Engineer: The target is the ribosome assembly RNA-binding protein YhbY from Syntrophobacteraceae.

Target sequence: MREARNGRSKGPWWQEGVDLSTLAWEPRPSGELTGKQRGYLKSLAHTLDPVVHIGQEGVTAAVVSEIRKQLLHHELIKVKWLGLSGEDGPKKAQARDLARTVGAHFVQLVGHMVVLYRAPDAGALEEGRAPKIPLPSAS

Starting minibinder: SEEELREAVRRNLEAMRRYALERVEVYREKGFSPEQAGRLVALLLELAAEMMGDEELREVAEEVRRLAREGASYDELMRRFDEAMEEAIAEVQ

The two are predicted to dock like this:
């Protein structure tokens, strides 16, 4: 006999000690940085070592979660994506999609290195947390 | 509260669904392969599955990856994705 299907068979994610910080996923629009802001971030990123590597399995849920944790901690990070190939479409478009998927601004693609930026969330700023990387004024 | 958590999860699932719709339309317009669209929506299903602890969604992600490798169209991939996301959103309510 086939097992019954129901909408609650998986147990509530909130009742099993789920880390709520891993549930907060909202992509941000790419391209909101001004050219001046992007240039500033590129200059800071120049000396960064990658903190996340995307391996042969590609962009997995685990990779996305790790990138989001690193962005929360560092705001500006570099990701090494060895499997990035033009055979799947333009490399820059793929990198921009990664940025959108992880909720970050796309800053730069150099070779297999993707530079991503995410400012502190509005809640963190309201609690008095200063950005670690203050951006130049947009005006 | 549990209600605030359910609403947050619902918002995230709805954002994932909107994001997929927007990106796949761009992929279609720019001539990207359906397989690349399939990889994107399969990833979003995996993220939703992880968020909800729902193995059925993970199985759908694997199905979508197979369909993409087998040459399924944009419409087929998006239909399967959208059906699964609508079910997931309804289950959070």
């Amino acid at each position: 006999m086939r097992e019954a299907r129901n909408g609650r068979s998986k147990g509530p994610w909130w009742q099993e000690g789920v880390d709520l910080s891993t549930l907060a996923w909202e992509p941000r629009p790419s391209g909101e940085l001004t050219g001046k802001q992007r240039g500033y971030l590129k200059s800071l990123a120049h000396t960064l070592d990658p903190v996340v590597h995307i391996g042969q399995e590609g962009v997995t849920a685990a990779v996305v979660s790790e990138i989001r944790k690193q962005l929360l901690h560092h705001e500006l990070i570099k990701v090494k994506w060895l499997g990035l190939s033009g055979e799947d479409g333009p490399k820059k478009a793929q990198a921009r999609d990664l940025a959108r998927t992880v909720g970050a601004h796309f800053v730069q693609l150099v070779g297999h290195m993707v530079v991503l930026y995410r400012a502190p969330d509005a809640g963190a700023l309201e609690e008095g947390r200063a950005p670690k990387i203050p951006l130049p004024s947009a005006s | 509260s549990e209600e605030e958590l359910r609403e947050a999860v619902r918002r995230n699932l709805e954002a994932m669904r909107r994001y997929a719709l927007e990106r796949v339309e761009v992929y279609r317009e720019k001539g990207f392969s359906p397989e690349q669209a399939g990889r994107l929506v399969a990833l979003l299903l995996e993220l939703a599955a992880e968020m909800m602890g729902d193995e059925e969604l993970r199985e759908v992600a694997e199905e979508v990856r197979r369909l993409a490798r087998e040459g399924a169209s944009y419409d087929e991939l998006m239909r399967r994705f959208d059906e699964a996301m609508e079910e997931a959103i309804a289950e959070v309510q």

Analyst: All structures here are modeled, so every effect on binding is a prediction rather than a measurement.

Engineer: The first candidate combines A15L, E56S and E91R in the binder. What happens?

Analyst: Predicted affinity is essentially unchanged. In helix 1, Leu15 rests against the target's Trp25, which alanine only grazed. In helix 3, Ser56 gives up the glutamate's contact with target Lys10, while Arg91 in helix 4 just brushes target Trp13. The pose shifts, and gains and losses may cancel. The starting design remains the template.

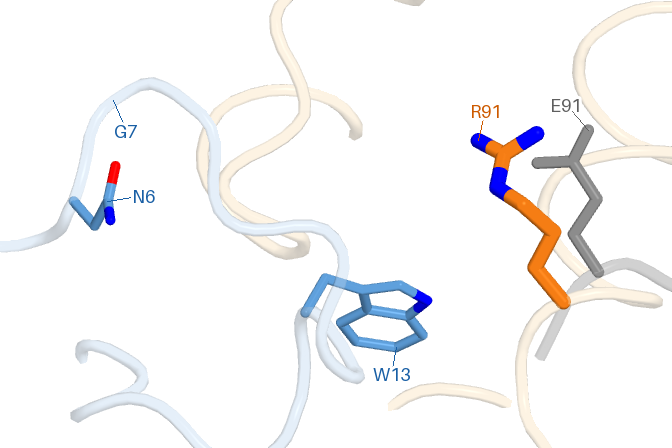
E91R near target Asn6, Gly7 and Trp13, with the old side chain gray, the new one orange and target residues blue. Dashes in these pictures mark polar contacts in a single prediction; the text counts only contacts that most of the models share.

Engineer: What about F32W, D54S and E59R together?

Analyst: Predicted affinity rises sharply. Phe32, in the loop after helix 1, lay against the target's Pro90 and Ala93, and the larger tryptophan also covers Gly89. Next door, binder Ser33 gains a hydrogen bond to target Asp88. Binder positions 54 and 59 make no lasting target contact before or after. A broad ring plausibly suits this patch of small side chains, but the tryptophan's share cannot be separated from the others. All three substitutions enter the template.

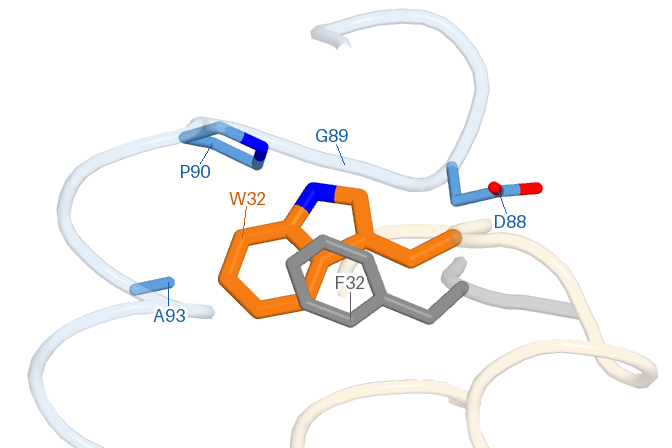
F32W beside target Asp88, Gly89, Pro90 and Ala93.

Engineer: And G53K, in the loop after helix 2?

Analyst: It lowers predicted affinity. The glycine only skimmed the target's Glu3, Lys10 and Gly11, whereas lysine lies against target Glu16. The pose shifts, and binder Ser33 loses its hold on target Asp88. The long, charged side chain may gain its contact at the expense of the fit elsewhere. The template keeps glycine.

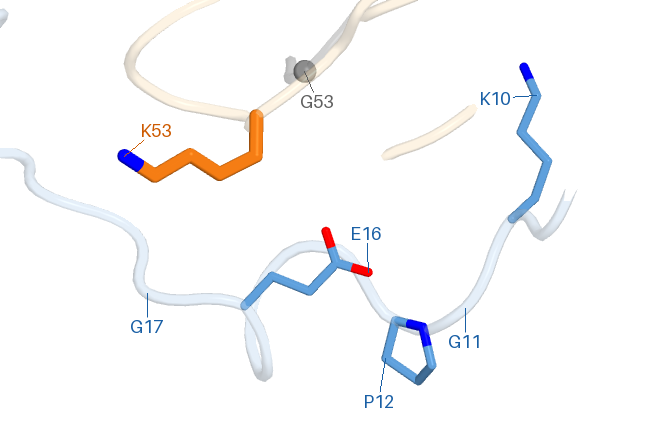
G53K with target Lys10, Gly11, Pro12, Glu16 and Gly17.

Engineer: How does M52Q fare, at the end of helix 2?

Analyst: There is a large fall in predicted affinity. Methionine packs against the target's Trp13, while glutamine makes only glancing contact with that ring and with Ser9, Lys10 and Gly11. The side chains are similar in length, so the likely problem is a polar amide where the tryptophan favors a hydrophobic partner. Methionine stays.

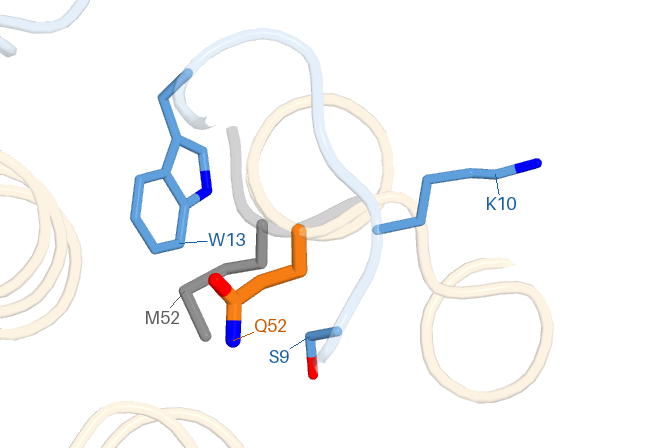
M52Q near target Ser9, Lys10 and Trp13.

Engineer: What does L47P do?

Analyst: Predicted affinity falls steeply, and the complex can no longer be modeled with confidence. Leu47 sits within helix 2, against the target's Ala61 and Val64. Proline removes that hydrophobic reach and cannot donate a helical backbone hydrogen bond, so it probably distorts the helix too. The template keeps leucine.

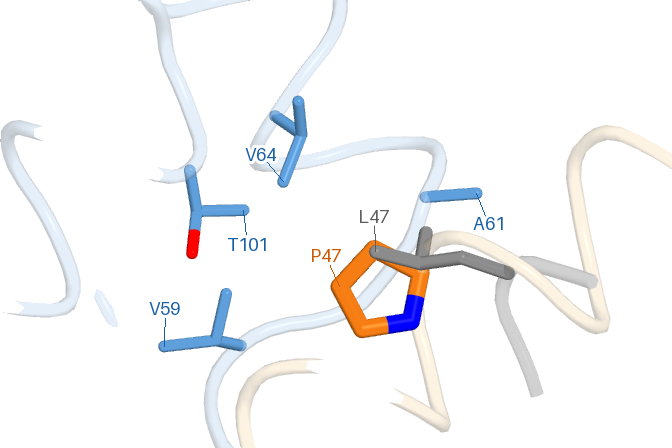
L47P with target Val59, Ala61, Val64 and Thr101.

Engineer: On the same helix, what about L44F?

Analyst: This brings a large drop in predicted affinity. Phenylalanine contacts the target's Trp25, as leucine did. Elsewhere, binder Gln36 gains a hydrogen bond to the backbone of target Asp88, but binder Tyr19 and Ser33 lose theirs to target Asp97 and Asp88, respectively. The rigid ring may be too bulky to sit here without disturbing the interface. It is not carried forward.

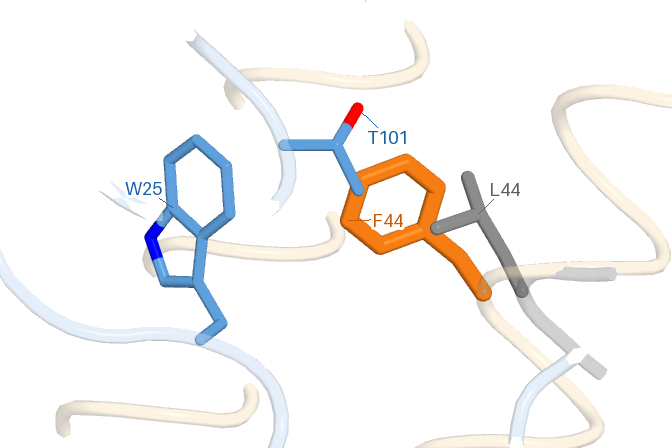
L44F beside target Trp25 and Thr101.

Engineer: And L44Q at that position?

Analyst: Predicted affinity rises. Glutamine gives up leucine's packing on target Trp25 and lightly touches target Thr101. Meanwhile, binder Leu40 settles against target Asp97, and binder Arg65 hydrogen-bonds to the backbone of target Val59. Glutamine's own contact is too faint to explain the gain, but a slender, flexible side chain may let the surrounding surfaces fit better. L44Q joins the template.

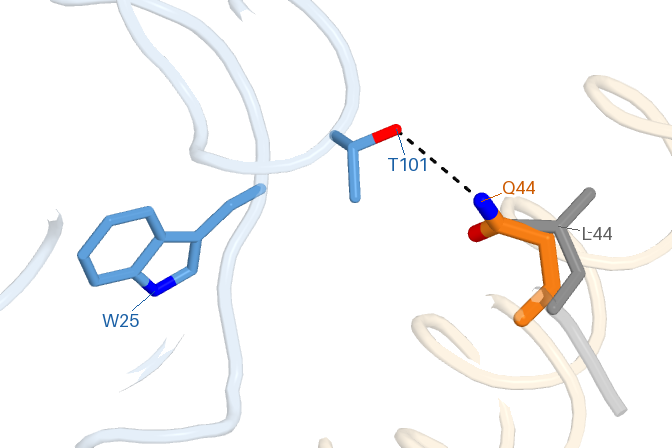
L44Q beside target Trp25 and Thr101.

Engineer: What if that glutamine is shortened, with Q44N?

Analyst: Predicted affinity falls a long way. Asparagine hydrogen-bonds to the target's Arg68 instead of approaching Thr101, the pose shifts, and binder Leu40 leaves target Asp97. The amide is the same, so polarity alone is not enough. Glutamine's reach probably matters, as may asparagine's poorer fit in helices. Gln44 stays.

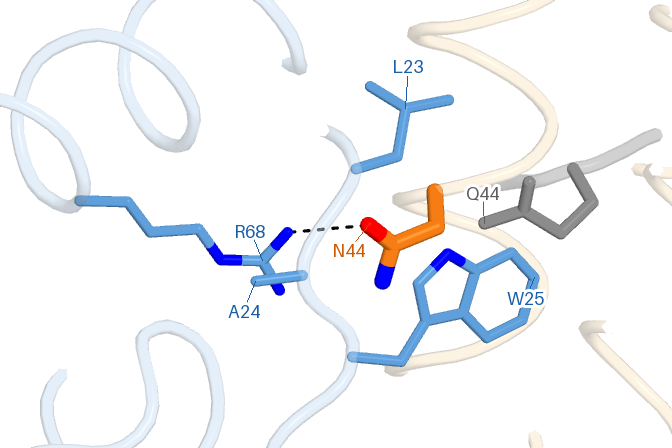
Q44N with target Leu23, Ala24, Trp25 and Arg68, the old binder overlaid on the new pose.

Engineer: How about Q36P, near the start of helix 2?

Analyst: That raises predicted affinity. Glutamine touched the target's Asp88 and Gln94, and proline keeps only Gln94. As the pose shifts, binder Tyr27 gains packing on target Ala93 and a hydrogen bond to the Gln94 backbone. Binder Glu46 meets target Thr60, though binder Arg65 loses its bond to target Val59. Unlike position 47, a helix's first turn readily accepts proline, which may steady it here. The template takes Q36P.

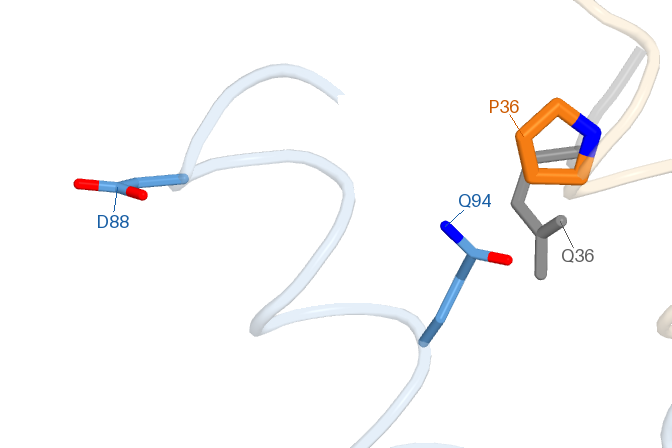
Q36P near target Asp88 and Gln94.

Engineer: One turn along, what comes of L40R?

Analyst: A steep fall in predicted affinity. Arginine keeps leucine's packing against target Asp97, adds a salt bridge to it and hydrogen-bonds to target Thr101. However, binder Tyr19 loses its bond to the Asp97 backbone, and binder Tyr27 loses its contacts with target Ala93 and Gln94. Binder Arg23 already pairs with Asp97, so another arginine may crowd an occupied site. Leu40 remains.

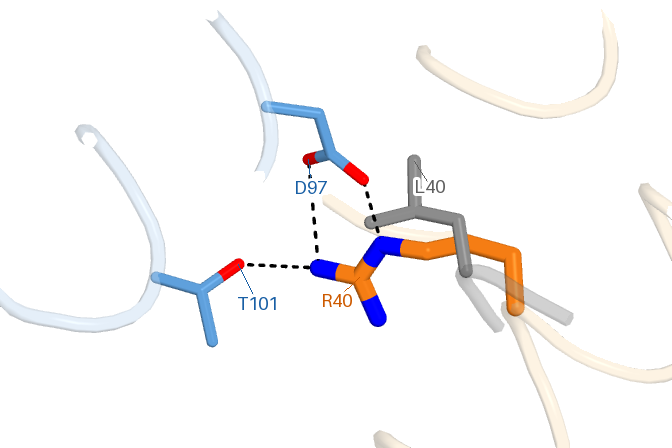
L40R beside target Asp97 and Thr101.

Engineer: What happens with R23K in helix 1?

Analyst: Predicted affinity falls. Lysine preserves the salt bridge to target Asp97 but not arginine's packing against it. The pose moves, and binder Asn12 comes away from target Leu23. Charge alone seems insufficient, and arginine's broad, flat tip may fit this site better. The template retains Arg23.

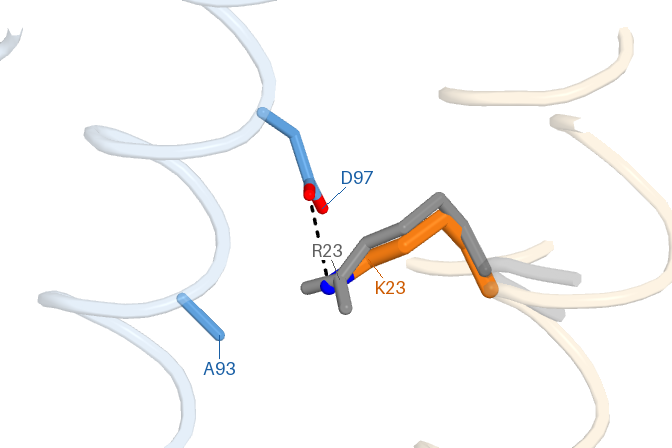
R23K near target Ala93 and Asp97.

Engineer: And the combination of R6H, E46I and M52I?

Analyst: Together they reduce predicted affinity. His6 in helix 1 packs on target Trp14, as arginine did. Glu46 lay against the target's Thr60 and Ala61 and hydrogen-bonded to the Ala61 backbone, whereas isoleucine only brushes Ala61. Ile52 gives up target Trp13 and merely grazes Pro12. The pose also shifts. Either isoleucine could be costly, but no single substitution can be blamed, and none is kept.

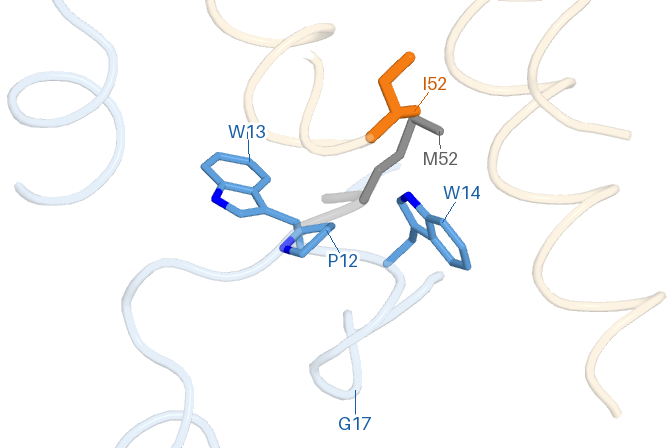
M52I with target Pro12, Trp13, Trp14 and Gly17.

Engineer: Back in the loop, what does G53T do?

Analyst: Predicted affinity holds about level. In the current template, glycine just reaches the target's Arg5, and threonine adds only a faint contact with Gly17. Given the lysine result, this position seems to tolerate a small, neutral side chain without profiting from it. Glycine stays.

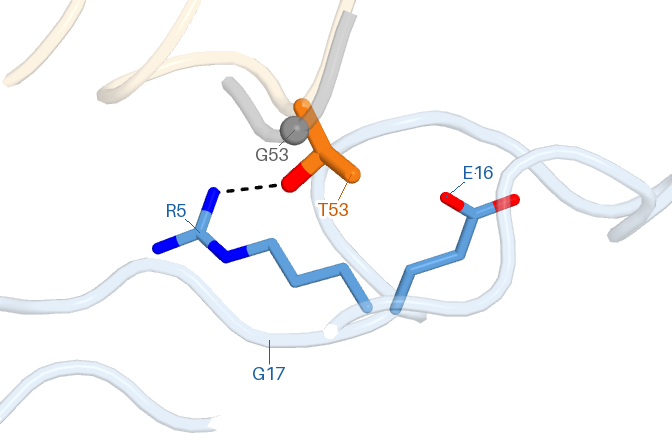
G53T near target Arg5, Glu16 and Gly17.

Engineer: How do V9F, Y19D and W32I fare together?

Analyst: They cause a large fall in predicted affinity. In helix 1, Phe9 reaches target Leu23, where valine had no steady contact. Asp19 trades tyrosine's hydrogen bonds to target Asp97 for salt bridges with target Arg28 and Arg100. Ile32 loses the tryptophan's whole patch on target Gly89, Pro90 and Ala93. The pose shifts, and binder Tyr27 leaves target Ala93 and Gln94. Losing those aromatic contacts is a plausible cause, though the effects are entangled. The template is unchanged.

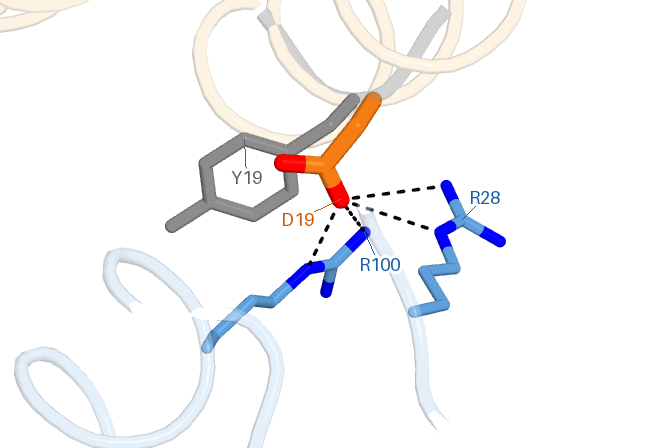
Y19D with target Arg28 and Arg100, the old binder overlaid on the new pose.

Engineer: What about R23Y?

Analyst: Predicted affinity goes down. Tyrosine packs against the target's Asp97 and Arg100 and hydrogen-bonds to Arg100, but the salt bridge is gone. The pose shifts, and binder Tyr19 loses a hydrogen bond to Asp97. Lysine kept the charge and tyrosine keeps the packing, which suggests that this site favors arginine for supplying both. Arg23 stays.

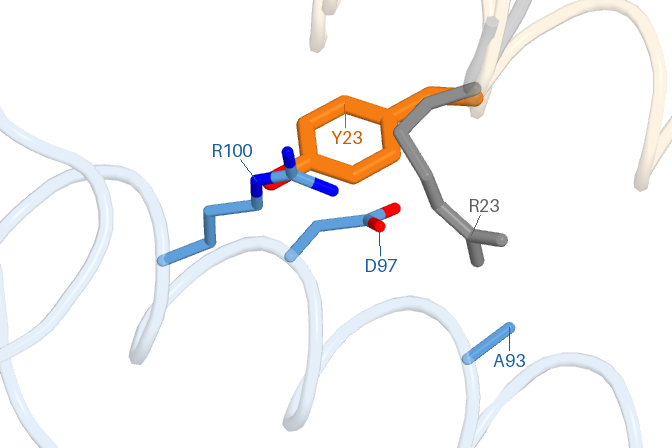
R23Y beside target Ala93, Asp97 and Arg100.

Engineer: And M52L?

Analyst: Predicted affinity barely moves. Leucine packs against target Trp13 just as methionine does. Both glutamine and isoleucine lost that packing, the latter alongside other substitutions, so the position appears to need hydrophobic character in a shape that reaches the ring. The template keeps methionine.

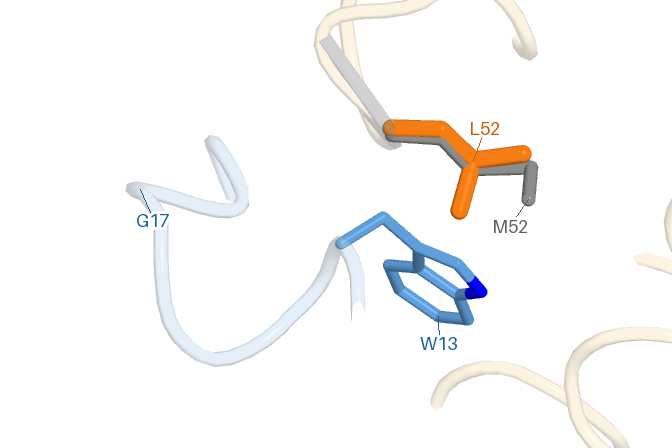
M52L near target Trp13 and Gly17.

Engineer: What does Y19N do?

Analyst: It leaves predicted affinity about the same. Tyrosine hydrogen-bonds to the side chain and backbone of target Asp97 and packs on Arg100, while asparagine makes no persistent contact. Binder Arg23 now lies against target Arg100, although that brings like charges together. The contacts do not readily explain the result, but they caution against blaming earlier falls on lost Tyr19 bonds alone. Tyrosine stays.

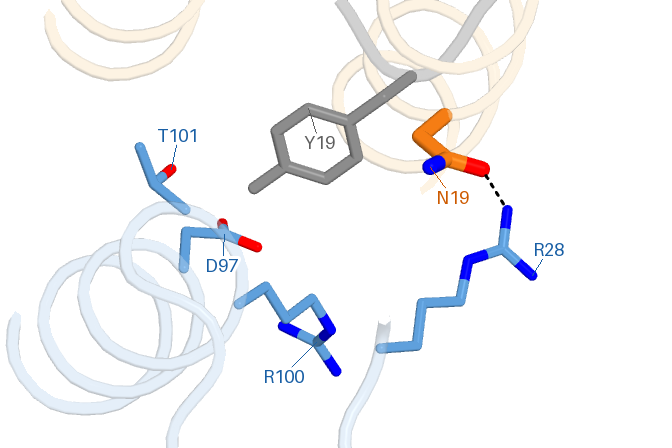
Y19N with target Arg28, Asp97, Arg100 and Thr101.

Engineer: Which design comes out best overall?

Analyst: The template carrying F32W, Q36P, L44Q, D54S and E59R. Its predicted affinity is far above that of the start, and its interface is modeled with confidence.

Final sequence: SEEELREAVRRNLEAMRRYALERVEVYREKGWSPEPAGRLVALQLELAAEMMGSEELRRVAEEVRRLAREGASYDELMRRFDEAMEEAIAEVQ

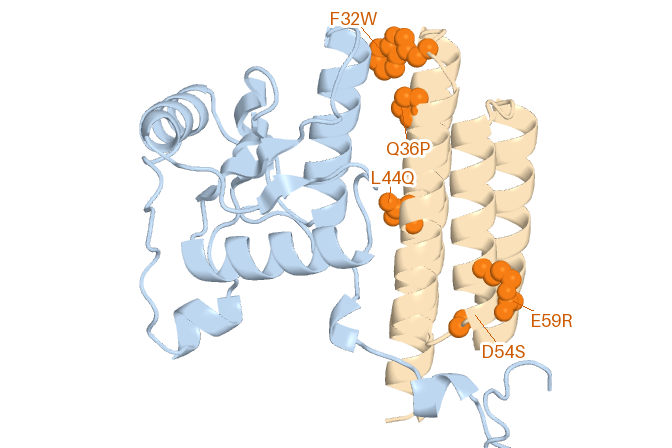
The final complex, with the target pale blue, the binder pale orange and side chains that differ from the start as orange spheres.

Engineer: What does this target want from a binder?

Analyst: The predictions favor hydrophobic packing alongside well-fitted polar contacts. Target Trp13 takes methionine or leucine at binder position 52. The target's Val59, Thr60, Ala61 and Val64 are covered by binder Leu43, Glu46 and Leu47, while binder Leu5 and Arg6, whose separate roles are untested, meet target Trp14.

Around target Asp97, the predictions favor arginine at binder position 23 and leucine at 40, with Tyr27 hydrogen-bonding nearby and Tyr19 apparently replaceable. They favor proline at 36, against target Gln94, and glutamine at 44, which hydrogen-bonds to target Thr101 in the final model. A large aromatic at 32 seems to suit target Gly89, Pro90 and Ala93, though that evidence comes only from combined substitutions.

They argue against proline at binder position 47, glutamine at 52, lysine at 53, phenylalanine or asparagine at 44, and arginine at 40. A new salt bridge or hydrogen bond does not ensure higher predicted affinity, especially when the surrounding packing is lost.